Mutating a nanobody against ribosomal protein bL9

The target is large ribosomal subunit protein bL9: MEVILLEDFEGLGASGEIVRVKPGYARNYLFPRGIALRSSKKNRAVAEERKRNKELKSKRLNKANESLANKINKIELTFEAQVGDEEKMFGAITSKDIHSALEEKGIALDKNSILLDESIKALGIYHIPIKLDSELKAELKIYVIKT

The starting nanobody, numbered sequentially rather than by an antibody scheme, is: QVQLVESGGGLVQAGGSLRLSCAASGRTSSLYAIGWFRQAPGKEREIVGAINWDDGSTYYADSVRGRVTISRDYAQNTVYLQMNSLKPEDTAVYYCAALRRYRSRNVSNERGYAYWGQGTQVTVSS

Computed backbone of the complex, before any changes:
């Protein structure tokens, strides 16, 4: 039985590929899960349109992430902090503080995008990686200064 | 909304000790710090010290450094001000106040504090 894959499927093939499978496997597994369609002229047209729409969506997401990265690379955040003896900082700057400051500047991020290993506990200049994609990071510049 | 209630004030002899309490209730997850302030008769209100709500770090004014300790009981959401070696000039109304999360982190500026307790009187006799 020939079927058209609607997505990449390990062991069978790539999205849009026509593969031969056992009829029971198609009817009981592939069709109910939306992984494949029966091979016909109409279904080939449906599969091609679905693939094209998925590729367009992926392309738009990548472009949006690159634009966001450029905005973040230009942002400079300033946090004021009280210090005590030996320049020890009162409190810390956390990823939550950074997330909130970015929201005030119109930058919406997932909380896990801010790659801060430890809370910032000292005055200085920090360069914080912001993960936007598996292979795309921006760099956020942060000043922590004495009040 | 956060409510703060001070207690533990009273009359004490010079050289003595006193522990004040500040019970916090309401939306305490929004707090950055609890500060202790005092106002002596005829003087402006001044910071005594503060404690960070998250990590417990502390700040103390120079006038009381070495004589006071601020701590927190996480189970009771209560902040304490332990005062030792008290002097007559420590006589004042003591207030606790709460600083909300801001980008500004100046804990000694009373204008930044959104919530205030009613105050508790401490009188140190010679």
């Amino acid at each position: 039985m020939e079927v058209i894959l609607l997505e990449d499927f390990e062991g069978l093939g790539a999205s849009g590929e026509i593969v031969r499978v056992k009829p029971g496997y198609a009817r009981n597994y592939l069709f109910p899960r939306g992984i494949a369609l029966r091979s016909s002229k109409k279904n080939r047209a449906v599969a091609e349109e679905r693939k094209r729409n998925k590729e367009l969506k992926s392309k738009r997401l990548n472009k949006a992430n690159e634009s966001l990265a450029n905005k973040i690379n230009k942002i400079e955040l300033t946090f004021e902090a009280q210090v005590g003896d030996e320049e020890k900082m009162f409190g810390a700057i956390t990823s939550k503080d950074i997330h909130s400051a970015l929201e005030e500047k119109g930058i919406a991020l997932d909380k896990n995008s801010i790659l801060l290993d430890e809370s910032i506990k000292a005055l200085g200049i920090y360069h914080i990686p912001i993960k936007l994609d598996s292979e795309l990071k921006a760099e956020l510049k942060i000043y922590v200064i004495k009040t | 909304q956060v409510q703060l209630v001070e207690s533990g004030g009273g009359l004490v002899q010079a050289g003595g000790s006193l522990r004040l309490s500040c019970a916090a209730s309401g939306r305490t997850s929004s707090l950055y710090a609890i500060g202790w302030f005092r106002q002596a008769p005829g003087k402006e209100r001044e910071i005594v010290g503060a404690i960070n709500w998250d990590d417990g770090s502390t700040y103390y004014a120079d006038s009381v450094r070495g004589r006071v300790t601020i701590s927190r009981d996480y189970a009771q959401n209560t902040v304490y001000l332990q005062m030792n070696s008290l002097k007559p000039e420590d006589t004042a109304v003591y207030y606790c106040a709460a600083l909300r999360r801001y980008r500004s982190r100046n804990v000694s500026n009373e204008r930044g504090y959104a919530y205030w307790g009613q105050g508790t009187q401490v009188t140190v006799s010679s």

All structures and binding outcomes here are computed predictions, and experiments might show something different.

Q: Binder R101, in CDR3, only grazes target D97. How would binding shift with R101I?

A: It would likely weaken, so the starting design remains the reference. The variant has no reliable modelled pose. Losing a positive charge near the aspartate may matter in this version of the loop, but such a faint contact explains little.

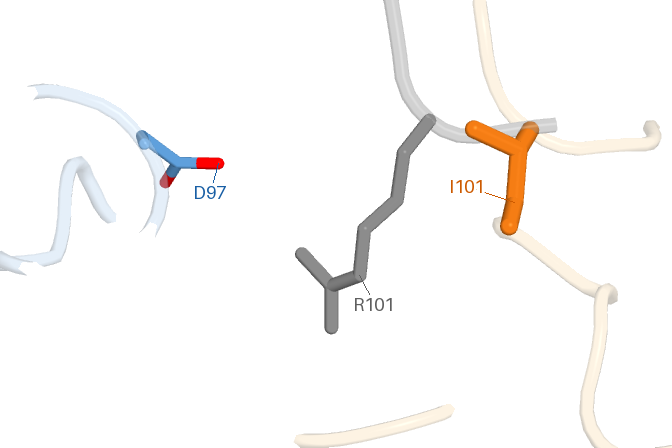
R101I beside target D97, with the old side chain in gray, the new one in orange and target residues in blue. Here and below, any dashes link polar atoms that lie close in one sampled model; the text follows the consensus of the predictions, so the two can differ.

Q: Binder N106, in CDR3, rests against target T147. Does N106Y damage the interface?

A: Yes, binding likely suffers, and N106 stays. The variant cannot be placed on the target with confidence. Perhaps a tyrosine ring needs more room than this spot offers.

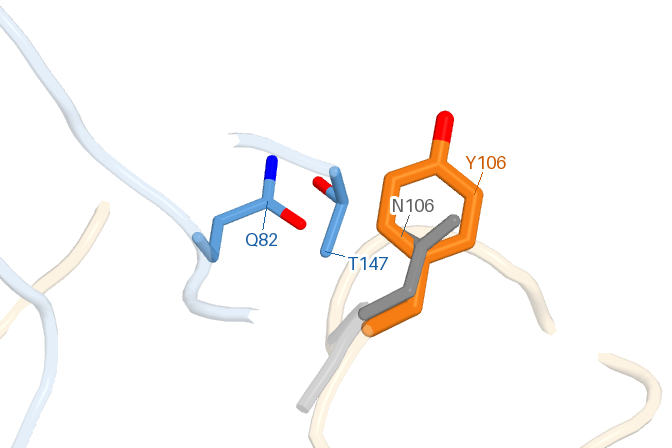
N106Y with target Q82 and T147.

Q: Binder Y102, R103 and S104, in CDR3, make no lasting target contact. What is the expected outcome of Y102G, R103L and S104N together?

A: Binding is likely improved, and this variant becomes the reference. L103 lies against target T78 and F79, while G102 and N104 merely brush the surface. Binder L103 and R105 both form backbone hydrogen bonds with the backbone of target E80, and the backbone of binder S29 bonds to target K96. However, binder R105 leaves target I93, and binder R101 approaches the like charge of target K96. The loop may now pair better with the target's strand, though no single mutation can be credited.

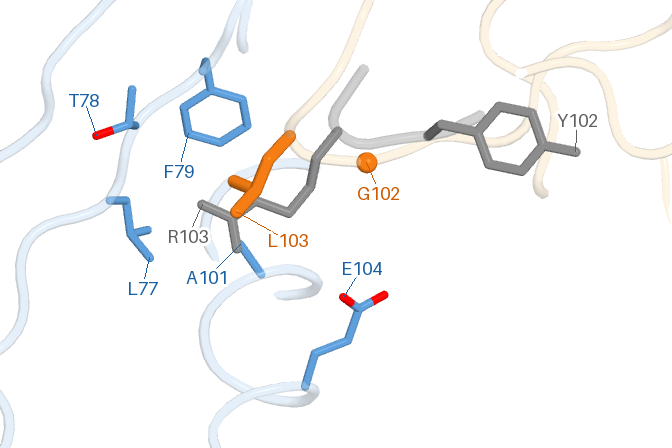
R103L and Y102G with target L77, T78, F79, A101 and E104.

Q: Binder T58, in CDR2, skims target F90. Binder R101 forms a salt bridge with target D97 near K96, and binder L103 lines the target's T78 to E80 strand. How do T58I, R101T and L103R affect the favourability of binding?

A: It is predicted to go down, and none is kept. R103 bonds to the backbone of target T78, meets target F79 and A101, and pairs with target E104, while I58 still only skims F90. These gains may not repay the lost D97 salt bridge and E80 backbone bond, but the three effects cannot be separated.

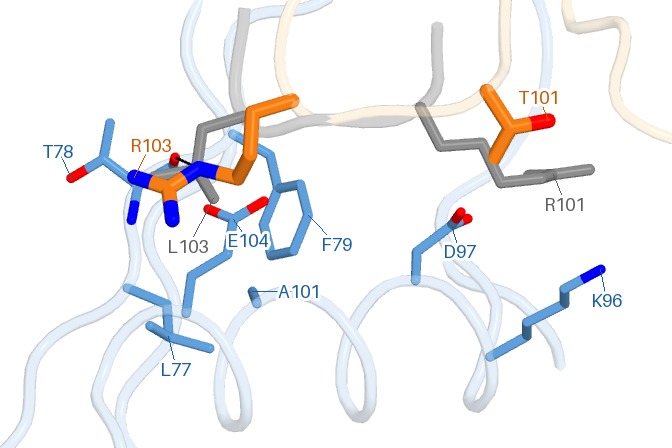
L103R and R101T with target L77, T78, F79, K96, D97, A101 and E104.

Q: Binder L99, in CDR3, has no consistent contact with the target. Is L99M likely to reinforce the interaction?

A: Yes, it is likely reinforced, and M99 joins the reference. Methionine makes no steady target contact either, and binder L103 loses its packing against target T78. The contacts do not explain the gain; an effect on loop shape is possible.

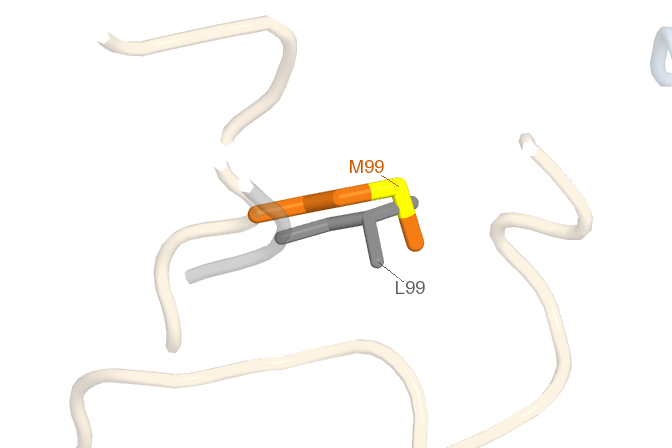
L99M, with no target residue near enough to draw.

Q: Binder Y32, in CDR1, packs against target F90 and hydrogen-bonds to its backbone. How would binding shift with Y32R?

A: It would likely weaken greatly, so Y32 stays. Arginine keeps the hydrogen bond but loses the packing. Binder A33 and A50 also come away from F90, and binder R105 stops packing against target D97. A new bond from binder S108 to target Q82 does not compensate, suggesting that the nonpolar enclosure of F90 matters more.

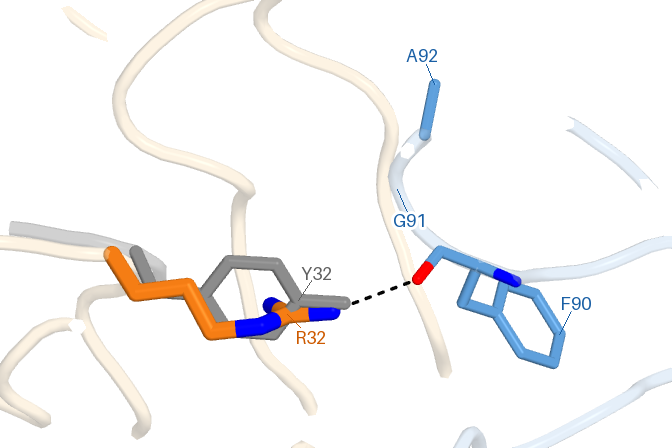
Y32R with target F90, G91 and A92.

Q: Binder V107, in CDR3, sits against target Q82 and F90. Does V107P harm the interface?

A: Yes, binding likely suffers badly, and valine is retained. Proline touches the same residues, but binder R105 loses its packing against target D97. Proline restricts the backbone and lacks an amide hydrogen, so it may distort this stretch of the loop.

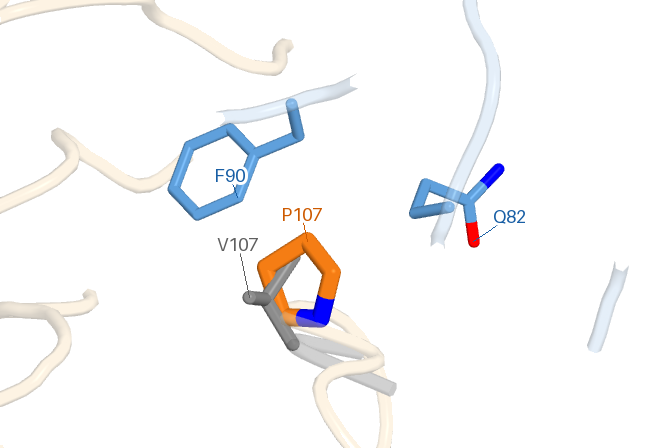
V107P with target Q82 and F90.

Q: Binder R105 lies against target F79, forms a salt bridge with target D97, and bonds to the backbones of target E80 and A92. What outcome is expected from R105K?

A: Binding is likely comparable to the reference, which keeps R105. Lysine preserves the F79 packing, salt bridge and E80 bond. It loses the A92 bond but reaches target I93, and binder N104 engages E80. A long, positive side chain seems to be the main requirement.

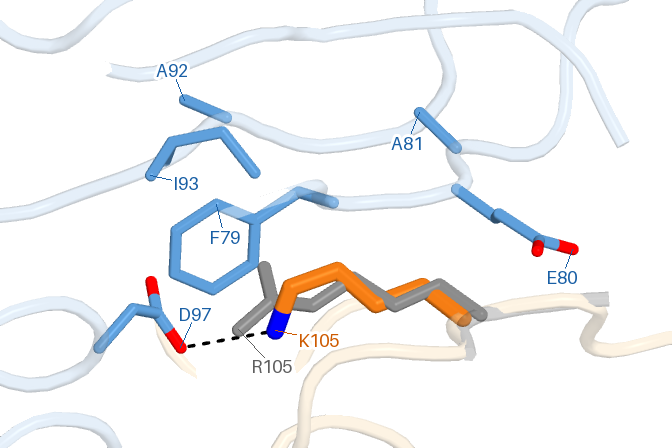
R105K with target F79, E80, A81, A92, I93 and D97.

Q: Binder I51, in CDR2, hardly reaches target F90. How does I51S affect the favourability of binding?

A: It is predicted to be essentially unaffected, and the reference stands. Serine has the same marginal contact, so this side chain probably contributes little to the interface.

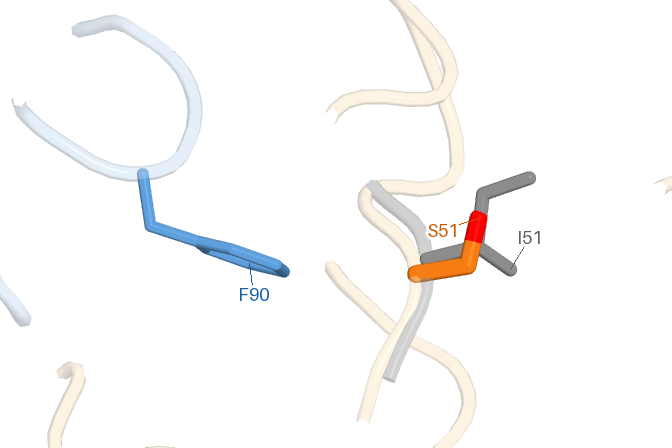
I51S with target F90.

Q: Is the interaction likely to be reinforced by I51L, at that same binder position on the fringe of target F90?

A: No, it is likely left as is, and I51 stays. Leucine also just grazes F90, while binder D54 comes near the like charge of target D97 at no evident cost. The position appears to accept both small polar and larger aliphatic residues.

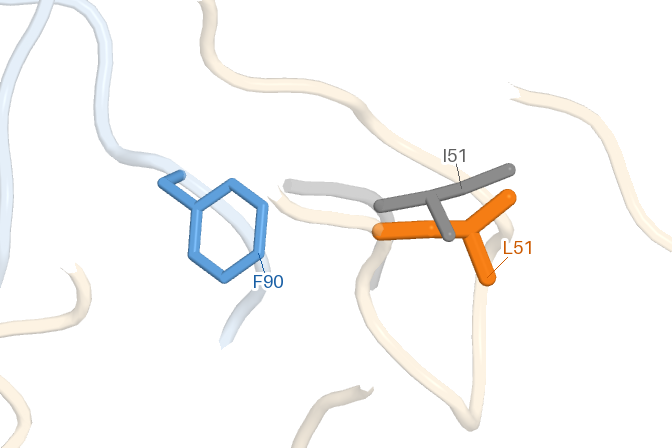
I51L with target F90.

Q: In the current reference, binder R101 pairs with target D97 but also presses against the positive target K96. How would binding shift with R101I in this setting?

A: It would probably strengthen, and I101 is carried forward. Isoleucine nestles against target K96 and S100, and binder D54 gains a salt bridge with K96. Relief of charge repulsion plausibly outweighs the lost D97 pairing. The same mutation is unfavourable in the starting design, perhaps because R101 crowds K96 only once CDR3 has been remodelled.

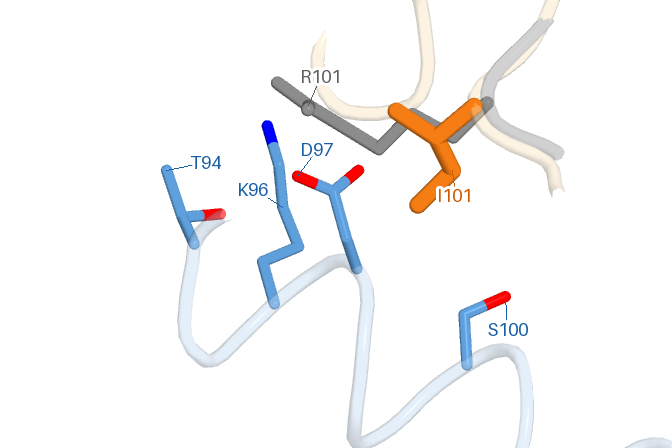
R101I with target T94, K96, D97 and S100.

Q: Binder Y32 still offers target F90 both packing and a hydrogen bond to its backbone. Does Y32F damage the interface?

A: No, it likely benefits binding, and F32 enters the reference. Phenylalanine gives up the hydrogen bond but keeps the packing, and the backbone of binder V107 gains a bond to target Q82. Together with Y32R, this suggests that the ring is the useful part of tyrosine here.

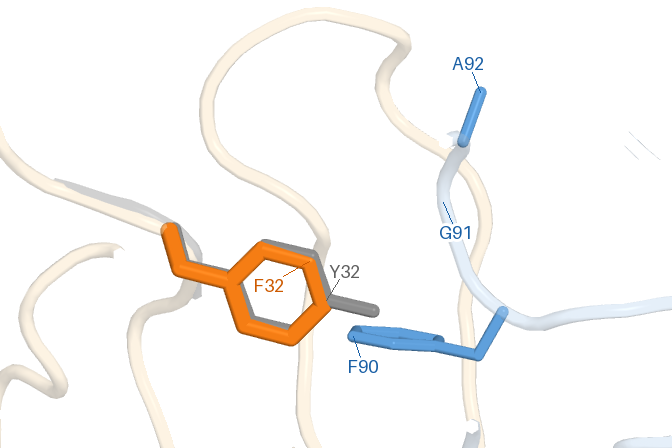
Y32F with target F90, G91 and A92.

Q: Binder S108, in CDR3, makes only glancing contact with target Q82. What is the expected outcome of S108G?

A: Binding is likely on a par with the reference, so S108 remains. Glycine is just as peripheral, which implies that the serine hydroxyl adds little.

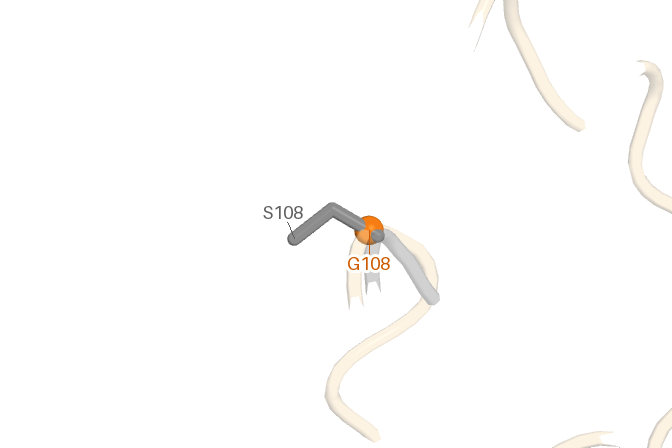
S108G, with no target residue close enough to show.

Q: Binder F32 leans on target F90. How does F32W affect the favourability of binding?

A: It is predicted to fall sharply, and F32 is kept. No dependable pose emerges for the variant. The larger indole may overfill a space that suits a single ring.

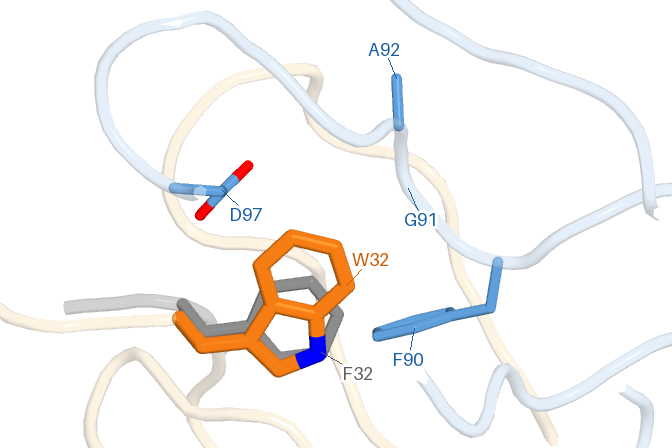
F32W with target F90, G91, A92 and D97.

Q: Binder I51 lightly touches target F90, as binder D55 in CDR2 does target G91 and A92, and binder G102 does target F79. Are I51V, D55Y and G102M together likely to reinforce the interaction?

A: No, it is likely undermined severely, and all three are dropped. Y55 reaches target T94, while V51 and M102 stay marginal. Binder A50 loses its packing against target F90, binder N52 loses target G91, and binder I101 trades target S100 for D97. Added bulk at 55 or lost glycine flexibility at 102 could displace the loops, but neither is tested alone.

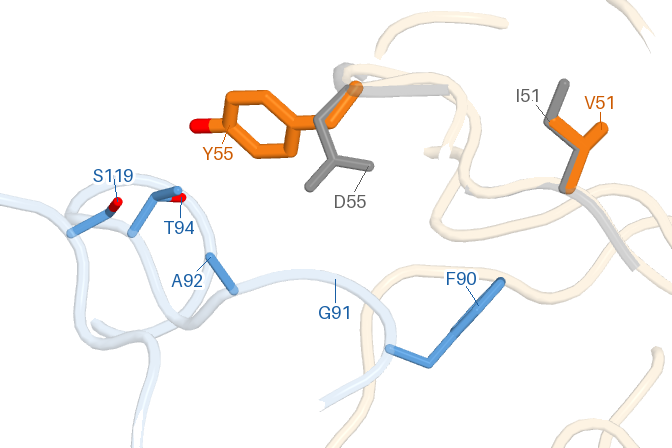
D55Y and I51V with target F90, G91, A92, T94 and S119.

Q: Binder I51 grazes target F90, while binder L103 and R105 hold target F79 and E80, with R105 also engaging target A92 and D97. How would binding shift with I51D, L103K and R105P?

A: It would likely weaken drastically, leaving the reference unchanged. The pose is too uncertain to assign contacts. Proline removes the charge that pairs with D97 and may disrupt backbone bonding to E80, though the new charges at 51 and 103 could also be responsible.

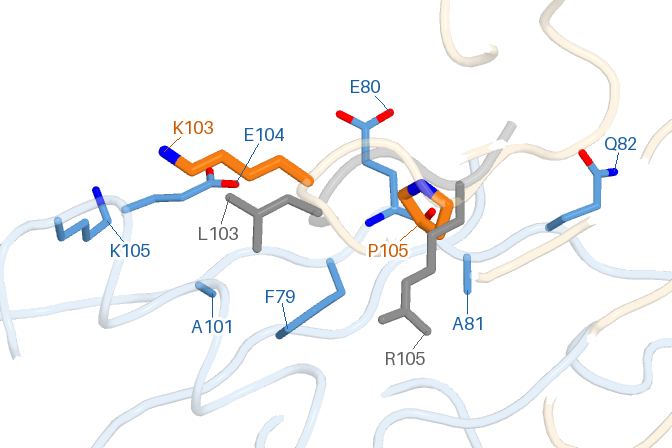
R105P and L103K, laid onto the reference's pose, with target F79, E80, A81, Q82, A101, E104 and K105.

Q: Binder L31, in CDR1, scarcely contacts target K96. Does L31S hurt the interface?

A: Yes, binding likely suffers heavily, and L31 stays. Serine bonds to target D97, and other new contacts include a salt bridge from binder R100 to target E104. Yet binder F32 and A50 lose their packing against target F90, and binder N52 leaves target G91. Leucine may support the loop arrangement around F90 despite making little target contact itself.

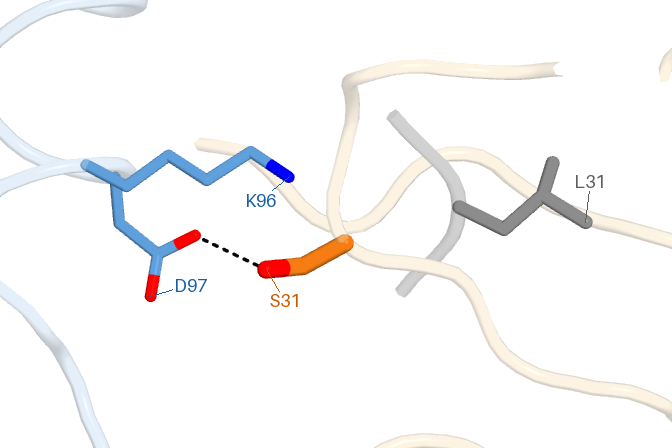
L31S with target K96 and D97.

Q: Binder R105 spans target F79, E80, A92 and D97. What outcome is expected from R105H?

A: Binding is likely much impaired relative to the reference, which retains arginine. Histidine keeps only the backbone bond with E80. Binder N104 gains packing against E80, but binder A50 separates from target F90. Shorter and mostly neutral, histidine probably cannot pair with D97 as arginine and lysine do.

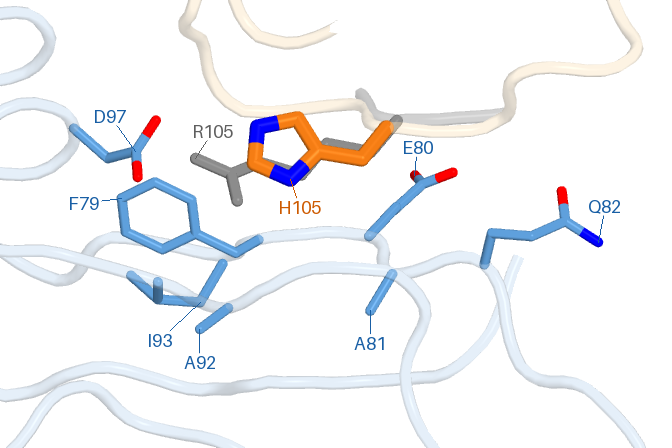
R105H with target F79, E80, A81, Q82, A92, I93 and D97.

The best design overall carries Y32F, L99M, R101I, Y102G, R103L and S104N. It has a confidently modelled interface and is predicted to bind far better than the starting nanobody.

Its sequence is: QVQLVESGGGLVQAGGSLRLSCAASGRTSSLFAIGWFRQAPGKEREIVGAINWDDGSTYYADSVRGRVTISRDYAQNTVYLQMNSLKPEDTAVYYCAAMRIGLNRNVSNERGYAYWGQGTQVTVSS

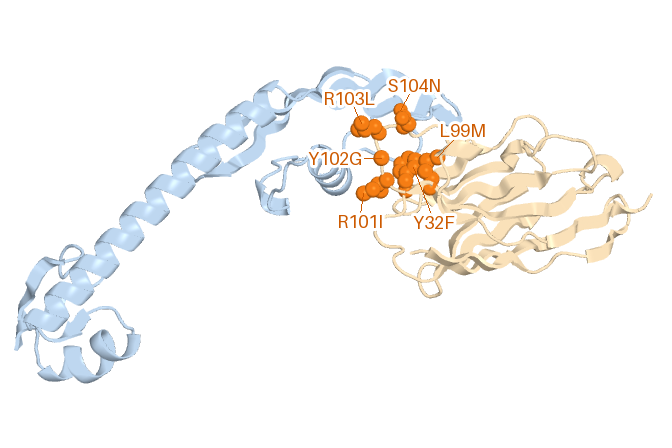
The final complex, with the target in pale blue, the binder in pale orange and side chains that differ from the start as orange spheres.

The predictions favor a binder that encloses target F90, using F32, A33, A50, N52, Y59 and V107, with binder S57 bonding to the backbone of target G91. Phenylalanine is the best residue tried at binder position 32, where arginine and tryptophan are both costly.

They also favor a CDR3 that runs along the target's strand, with backbone bonds from binder L103 and R105 to target E80 and from binder V107 to target Q82. Binder L103 supplies nonpolar contact with target F79, and position 105 calls for arginine or lysine to meet target D97. In this remodelled loop, isoleucine is preferred to arginine at 101, beside target K96, which pairs with binder D54. Methionine at binder position 99 helps for reasons that remain unclear.

In the binder, the predictions argue against proline at 107, tyrosine at 106, histidine at 105 and serine at 31, while tolerating serine or leucine at 51 and glycine at 108. In these variants, new polar contacts do not make up for loosened packing around target F90.